The target is a Roadblock/LC7 domain-containing protein from Nitrososphaerota.

Target sequence: MNHQQLIDTIMNNDKNIRFTTICNMVGDIEVTGQSEGIEKFLTTEETKENLESAAQAWLHARKTIAKKIGKGLYTLTAYEKLKRVTVPLEDGFLLLATMDNTCDQTQTIDGILKLVHNHA

Starting nanobody, numbered sequentially along the chain: EVQLVESGGGLVQAGGSLRLSCAASGFTFSISSMTWYRQAPGKEREWVAAINRRGRTAYADSVKGRFTISRDNSKNTVYLQMNSLKPEDTAVYYCNVNVQLGPDRYRGYWGQGTQVTVSS

Computed backbone of the complex, before any changes:
């Protein structure tokens, strides 16, 4: 899977997406994408910590919950200023995207999931 | 100059063990995540194991329970202990680090690899 191409496709497909990154399951960033002119809320270190925490949560869920009810598809966390989605990739990486609160979250998430599943 | 040098590969019978080492220089090792990949002939390079700056680890499903990644920050070295080796573990094993070059720019560096061959 070409991670840079996936991020570029996601960012080009939906202007409501503010930031996209792909990391491995210990939170190590491989690639990022940022919308132009959008102010960053988090420092680089805060972003790394956020990714480390998200990756660890996914690893824990895989050991416990997924054995009973199937693999996790995505998470959504809604904050006062933005929404955050995480999506596990089939190659063992983790995608994180942030989006504006004014977007249609269902439509945006479905678009991300479709691109993830169709991307080679 | 970032340099990663793998060692410890070789020929081993199925069920055997090997320990790989990756000596690193040219970046701040103690705050970096380190990752092992492998590539079998005719196949795409695949993720194997990673360890972050906090010592948290993650493994591909195919090696979980058999492989252990560890690090020694005093020696700038990451290790991969490979137990219960199978013929399908035969590959060139690569050490990898992603270094942040700017706020939104990351670059991956790779060693030259070390060959692991597991005979039936």
């Amino acid at each position: 899977m070409n991670h840079q191409q996936l991020i570029d496709t996601i960012m080009n497909n939906d202007k409501n997406i503010r930031f996209t990154t792909i990391c491995n399951m210990v939170g190590d960033i491989e690639v990022t994408g940022q919308s132009e002119g959008i102010e960053k809320f988090l420092t680089t270190e805060e972003t790394k910590e956020n990714l480390e925490s998200a990756a660890q949560a996914w690893l824990h869920a895989r050991k416990t919950i997924a054995k009973k009810i199937g693999k996790g598809l995505y998470t959504l966390t809604a904050y006062e200023k933005l929404k955050r989605v995480t999506v596990p990739l089939e190659d063992g990486f983790l995608l994180l995207a942030t989006m504006d609160n004014t977007c249609d979250q269902t439509q945006t998430i479905d678009g991300i999931l479709k691109l993830v599943h169709n991307h080679a | 100059e970032v340099q990663l040098v793998e060692s410890g590969g070789g020929l081993v019978q199925a069920g055997g063990s090997l320990r790989l080492s990756c000596a690193a220089s040219g970046f701040t090792f103690s705050i970096s995540s380190m990752t092992w990949y492998r590539q079998a002939p005719g196949k795409e390079r695949e993720w194997v194991a990673a360890i972050n700056r906090r010592g948290r680890t993650a493994y591909a499903d195919s090696v979980k329970g058999r492989f252990t990644i560890s690090r020694d920050n005093s020696k700038n070295t990451v290790y991969l202990q490979m137990n219960s080796l199978k013929p399908e573990d035969t590959a060139v094993y690569y050490c990898n680090v992603n270094v942040q070059l700017g706020p939104d720019r990351y670059r991956g560096y790779w060693g030259q690899g070390t060959q692991v061959t597991v005979s039936s």

All structures and binding changes here were computed, and none was observed experimentally.

## Mutant 1: S33W, D104G

The predicted binding change for S33W with D104G was a large decrease. The binder's S33, in CDR1, had rested against target D28, while its D104, in CDR3, had made a salt bridge to target K40 and a backbone hydrogen bond to target T32. The mutant could not be placed reliably. Tryptophan's bulk or glycine's flexibility could have been responsible.

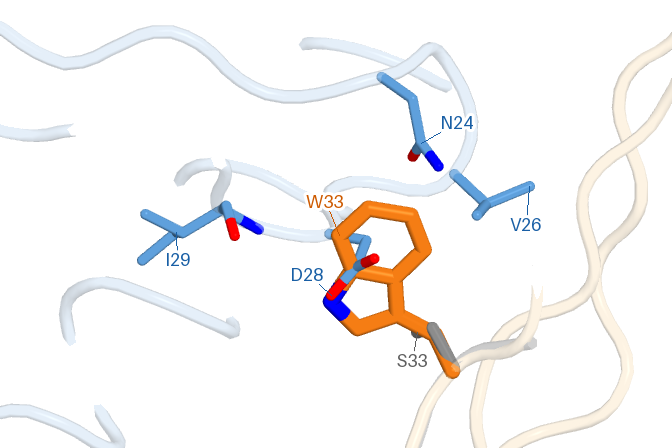
S33W laid onto the earlier pose near target V26 and D28, with the old side chain gray, the new one orange and target residues blue. Throughout, dashed lines are the polar contacts of just the one model drawn; some don't hold up in repeat predictions, and the text doesn't count them.

## Mutant 2: R54I, R56M

Judged against the best design so far, R54I with R56M left predicted binding about the same, and neither was kept. In CDR2, isoleucine gave up salt bridges to target E49 and E52. Methionine retained the packing on target Q56 and added target V26 and A55, perhaps offsetting that loss and the disappearance of the binder's D104 hydrogen bond.

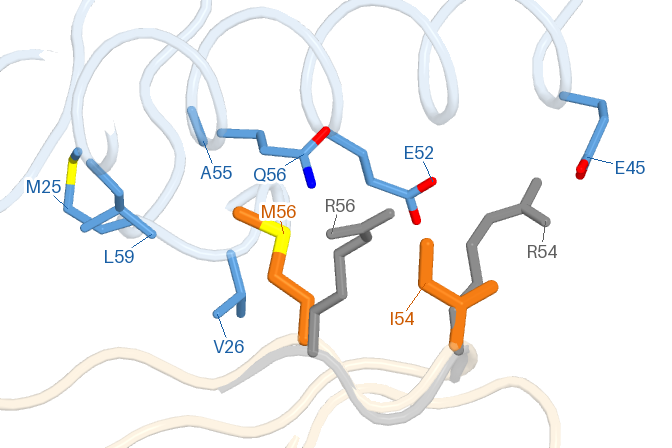
R54I and R56M beside target V26, E52, A55 and Q56.

## Mutant 3: S33L

With S33L, the binder's modelled hold on the target loosened sharply. Replacing this serine alone was enough to leave no trustworthy pose. The space against target D28 probably could not take a branched, greasy side chain.

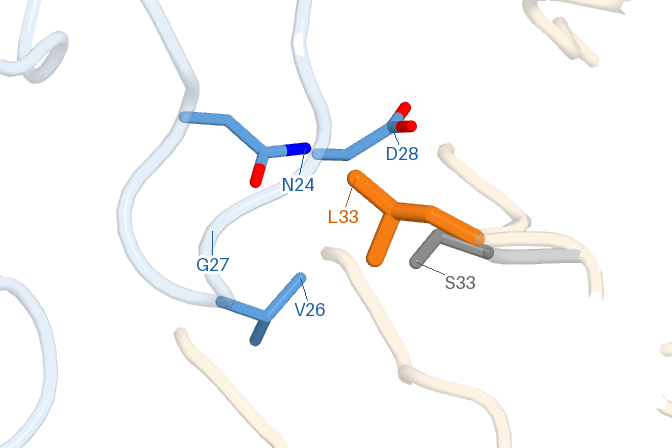
S33L laid onto the earlier pose near target V26, G27 and D28.

## Mutant 4: D104N

The computed effect of D104N was an increase in binding, making this the best design so far. Asparagine kept the backbone bond to target T32 and traded the salt bridge for hydrogen bonds to target Q34 and K40. An amide can both donate and accept, which may suit these neighbours better than a carboxylate.

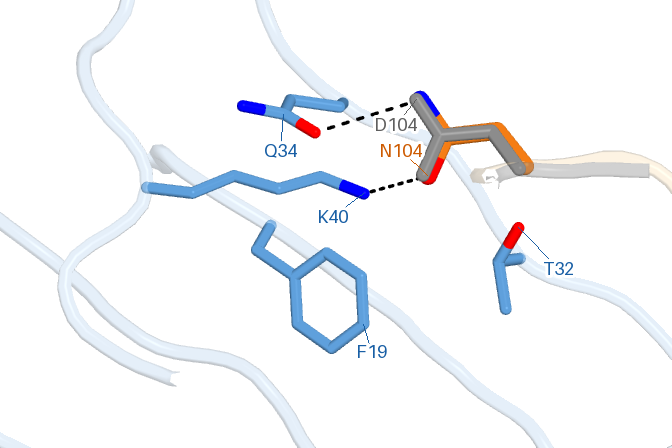
D104N among target T32, Q34 and K40.

## Mutant 5: A50N, N52W, R53K, Y106T

Against the best design so far, A50N, N52W, R53K and Y106T conferred much weaker predicted binding. The binder's A50 and N52 had packed on target V26, with N52 also bonding to its backbone. Binder R53 had paired with target E45 and E52, and Y106 had covered target I29 and T32. No dependable pose remained; tryptophan crowding the V26 loop was one plausible cause among several.

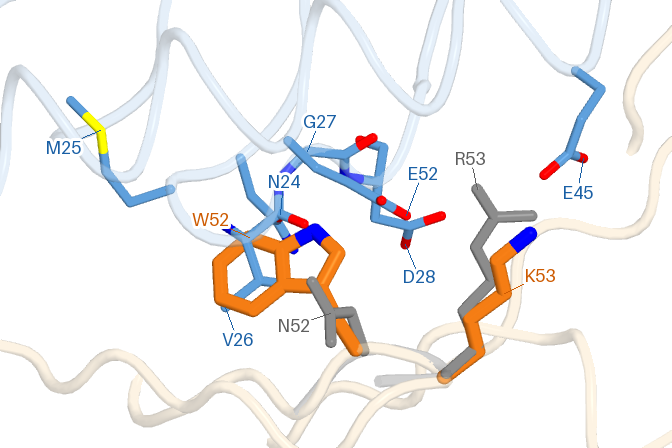
N52W and R53K laid onto the earlier pose near target V26, E45 and E52.

## Mutant 6: T35G, R56E, A58Y, P103L

With T35G, R56E, A58Y and P103L, the predicted grip became far looser, and the model found no convincing complex. Glycine removed the hydroxyl available to target N24, glutamate brought negative charge toward an acidic helix, and tyrosine replaced an alanine tucked against target M25 and L59. The binder's P103 had only grazed target K40. These effects could not be separated.

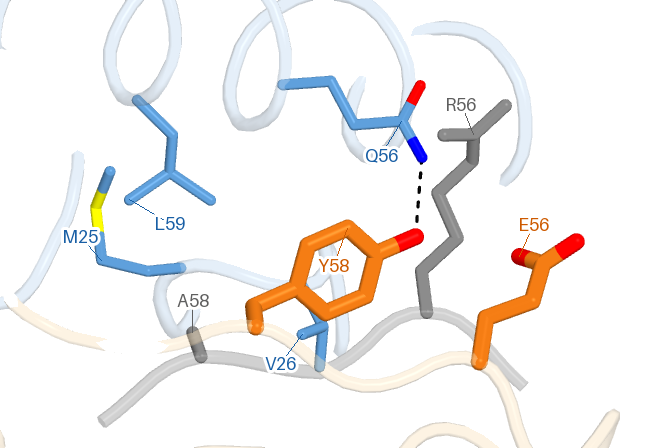
A58Y and R56E near target M25, V26, Q56 and L59.

## Mutant 7: S33H

For S33H, the predicted change in binding was a steep fall, again without a reliable pose. Histidine is polar and could in principle bond to target D28, so its resemblance to leucine here suggested a problem of size.

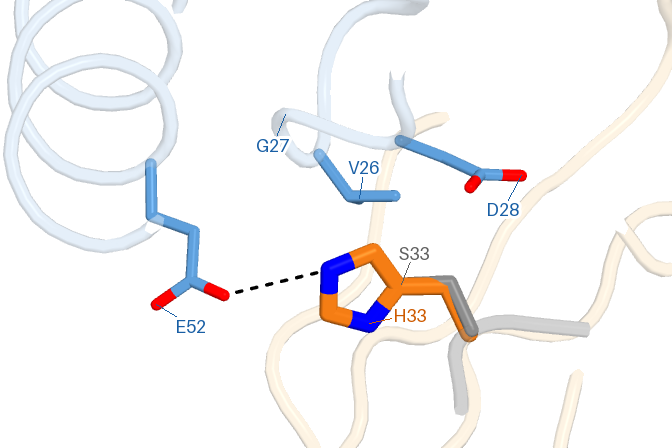
S33H near target V26, G27 and D28.

## Mutant 8: R53K, P103E

Relative to the best design so far, R53K with P103E improved predicted binding, and both were carried forward. Lysine kept the salt bridge to target E45 and released target E52, which picked up the binder's N52 and R56. In CDR3, glutamate packed on target K40 and bonded to it through the backbone, possibly helped by the removal of proline's constraint. Either substitution could have supplied the gain.

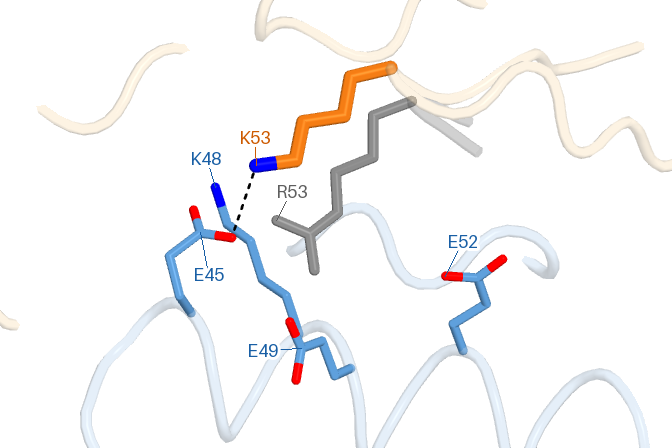
R53K beside target E45, K48, E49 and E52.

## Mutant 9: R54D, R56F, N104P, Y106Q

With R54D, R56F, N104P and Y106Q, the computed hold loosened. Aspartate set like charge against target E52, and phenylalanine touched only target Q56. Proline lost the bonds to target T32, Q34 and K40, while glutamine exchanged tyrosine's broad packing for one bond to the backbone of target I29. The binder's N52 also lost both hydrogen bonds, and the few new contacts elsewhere apparently did not compensate.

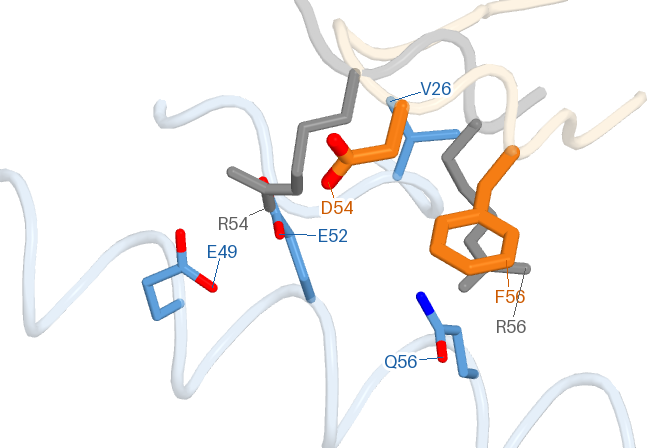
R56F and R54D near target E49, E52 and Q56.

## Mutant 10: S33N, K53R

The predicted result of S33N with K53R was a large drop in binding. Asparagine still lay against target D28, but arginine switched from target E45 to E52 and came close to the positive target K48. The binder's N52 lost its bonds to target V26 and E52. Crowding at 33, repulsion at 53 or both may have disturbed it.

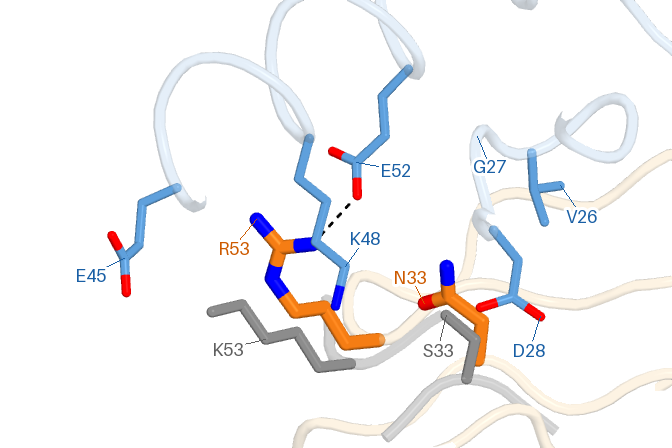
K53R and S33N near target D28, E45, K48 and E52.

## Mutant 11: R56I

Compared with the best design so far, R56I made no appreciable difference to predicted binding and was set aside. Isoleucine packed on target E52 and Q56 as arginine had, without the salt bridge. Covering this part of the helix seemed to matter more than pairing with its charge.

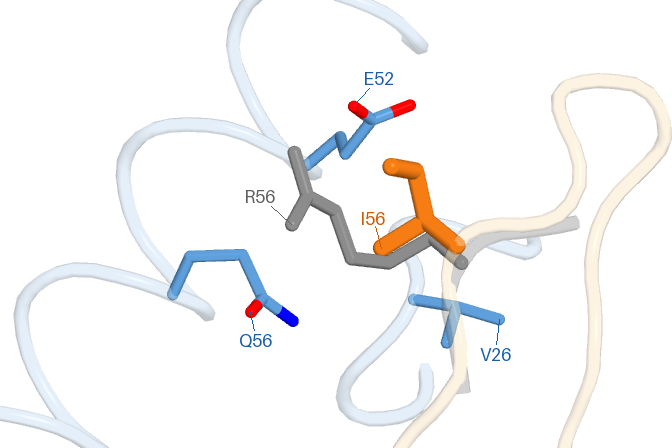
R56I beside target V26, E52 and Q56.

## Mutant 12: S32N, Y106F

With S32N and Y106F, the modelled hold was essentially unchanged, and neither was retained. Binder position 32 made no lasting contact either way. Phenylalanine lost touch with target E30 but still covered target I29 and T32, suggesting that the ring did the work and the hydroxyl was dispensable.

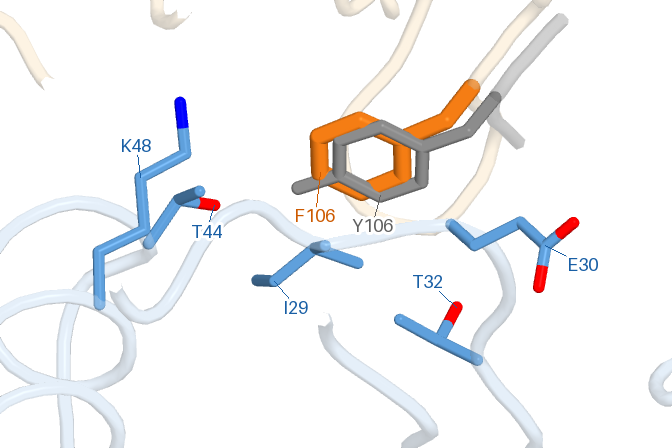
Y106F near target I29, E30 and T32.

## Mutant 13: I31T, S33A, G55L, R56I

The predicted change for I31T, S33A, G55L and R56I was a rise in binding, and all four entered the best design so far. Alanine sat against target D28, consistent with a need for something small. Isoleucine packed as in its neutral single mutant, and binder positions 31 and 55 had no persistent target contacts. The contacts did not explain the gain.

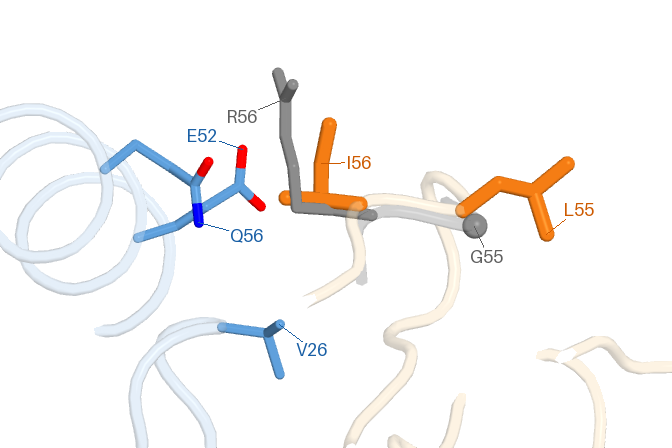
R56I and G55L near target V26, E52 and Q56.

## Mutant 14: A50N, K53R, R54H, Q100T

Set against the best design so far, A50N, K53R, R54H and Q100T greatly diminished predicted binding. Asparagine added contact with target N24, and arginine bridged target E45 and E52 but again approached target K48. Histidine reduced the salt bridge with target E52 to a hydrogen bond, and the shorter threonine no longer reached target T44. Binder Y37 left target F93, and binder N52 and I56 left target E52, hinting at a wider shift.

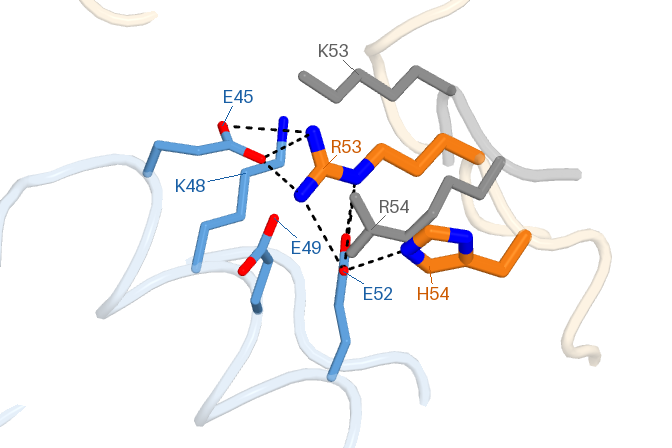
K53R and R54H beside target E45, K48, E49 and E52.

## Mutant 15: I51V, K53R, R54Q, N104K

With I51V, K53R, R54Q and N104K, the predicted hold slackened greatly. Valine, like isoleucine, only brushed target V26. Glutamine gave up the salt bridge to target E52, and lysine lost the hydrogen bonds to target Q34 and K40. Arginine again neighboured target K48, with the same losses at binder Y37, N52 and I56. That recurrence made K53R a suspect, although it was never tested alone.

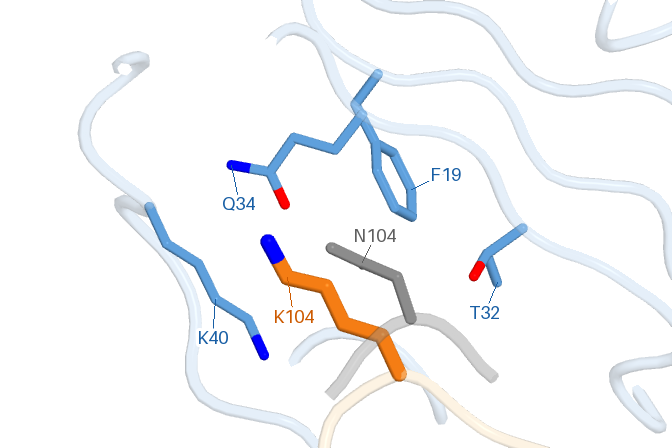
N104K among target T32, Q34 and K40.

## Mutant 16: S32N

The computed binding change for S32N was negligible, and it was not kept. Neither side chain engaged the target steadily, and extra packing between binder Q100 and target T44 brought no evident benefit.

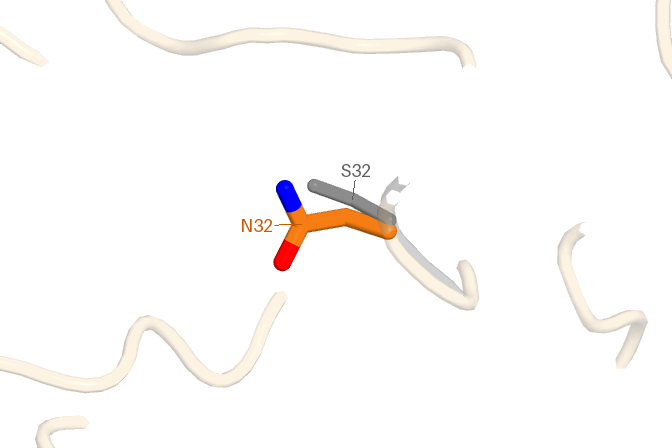
S32N, with no target residue close enough to be drawn.

## Mutant 17: N52R

Judged against the best design so far, N52R conferred far weaker predicted binding, with no credible pose. The binder's asparagine had packed on target V26 and bonded to both its backbone and target E52. Arginine offered a complementary charge but was probably too long to preserve that arrangement.

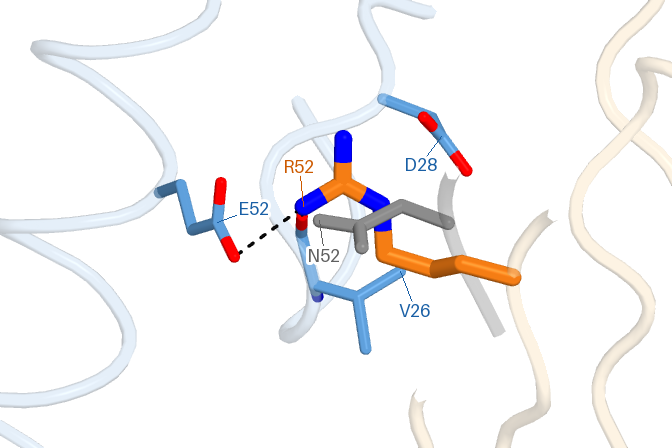
N52R near target V26, D28 and E52.

## What the predictions favor

Mutant 13 was the best design overall, carrying I31T, S33A, R53K, G55L, R56I, P103E and D104N. It had a confidently modelled interface and far better predicted binding than the start.

Its sequence: EVQLVESGGGLVQAGGSLRLSCAASGFTFSTSAMTWYRQAPGKEREWVAAINKRLITAYADSVKGRFTISRDNSKNTVYLQMNSLKPEDTAVYYCNVNVQLGENRYRGYWGQGTQVTVSS

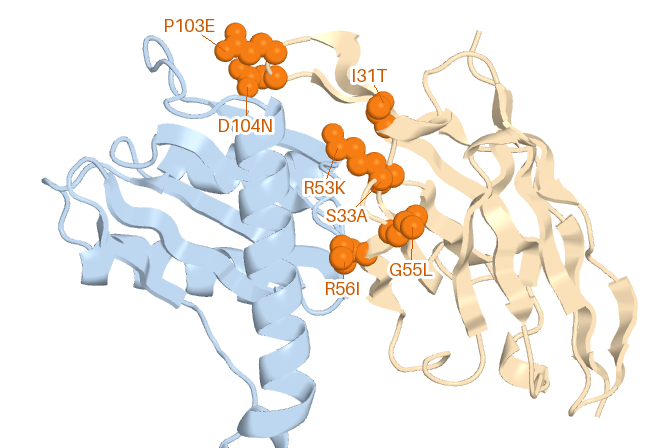
The final complex, with the target pale blue, the binder pale orange and side chains that differ from the start as orange spheres.

Around the target's N24–I29 loop, the predictions favored compact binder residues: alanine or serine at 33 and asparagine at 52. Binder T35 and N98 supplied hydrogen bonds there and A50 and A58 supplied packing, while framework Y37 and W47 covered target F93, though none of these was varied alone.

Along the target's acidic helix, the best design used binder K53 against target E45 and R54 against target E52, although the latter bridge could be lost in one combination. Binder position 56 needed no charge, and isoleucine served. In CDR3, the predictions favored an amide at 104 for target Q34 and K40, alongside E103, Q100 against target T44, and an aromatic ring at 106 over target I29 and T32.

The clearest things to avoid were larger side chains at binder positions 33 and 52. Acidic residues at 54 or 56, proline or lysine at 104, and a return to arginine at 53 also accompanied predicted losses, but only in combination with other substitutions.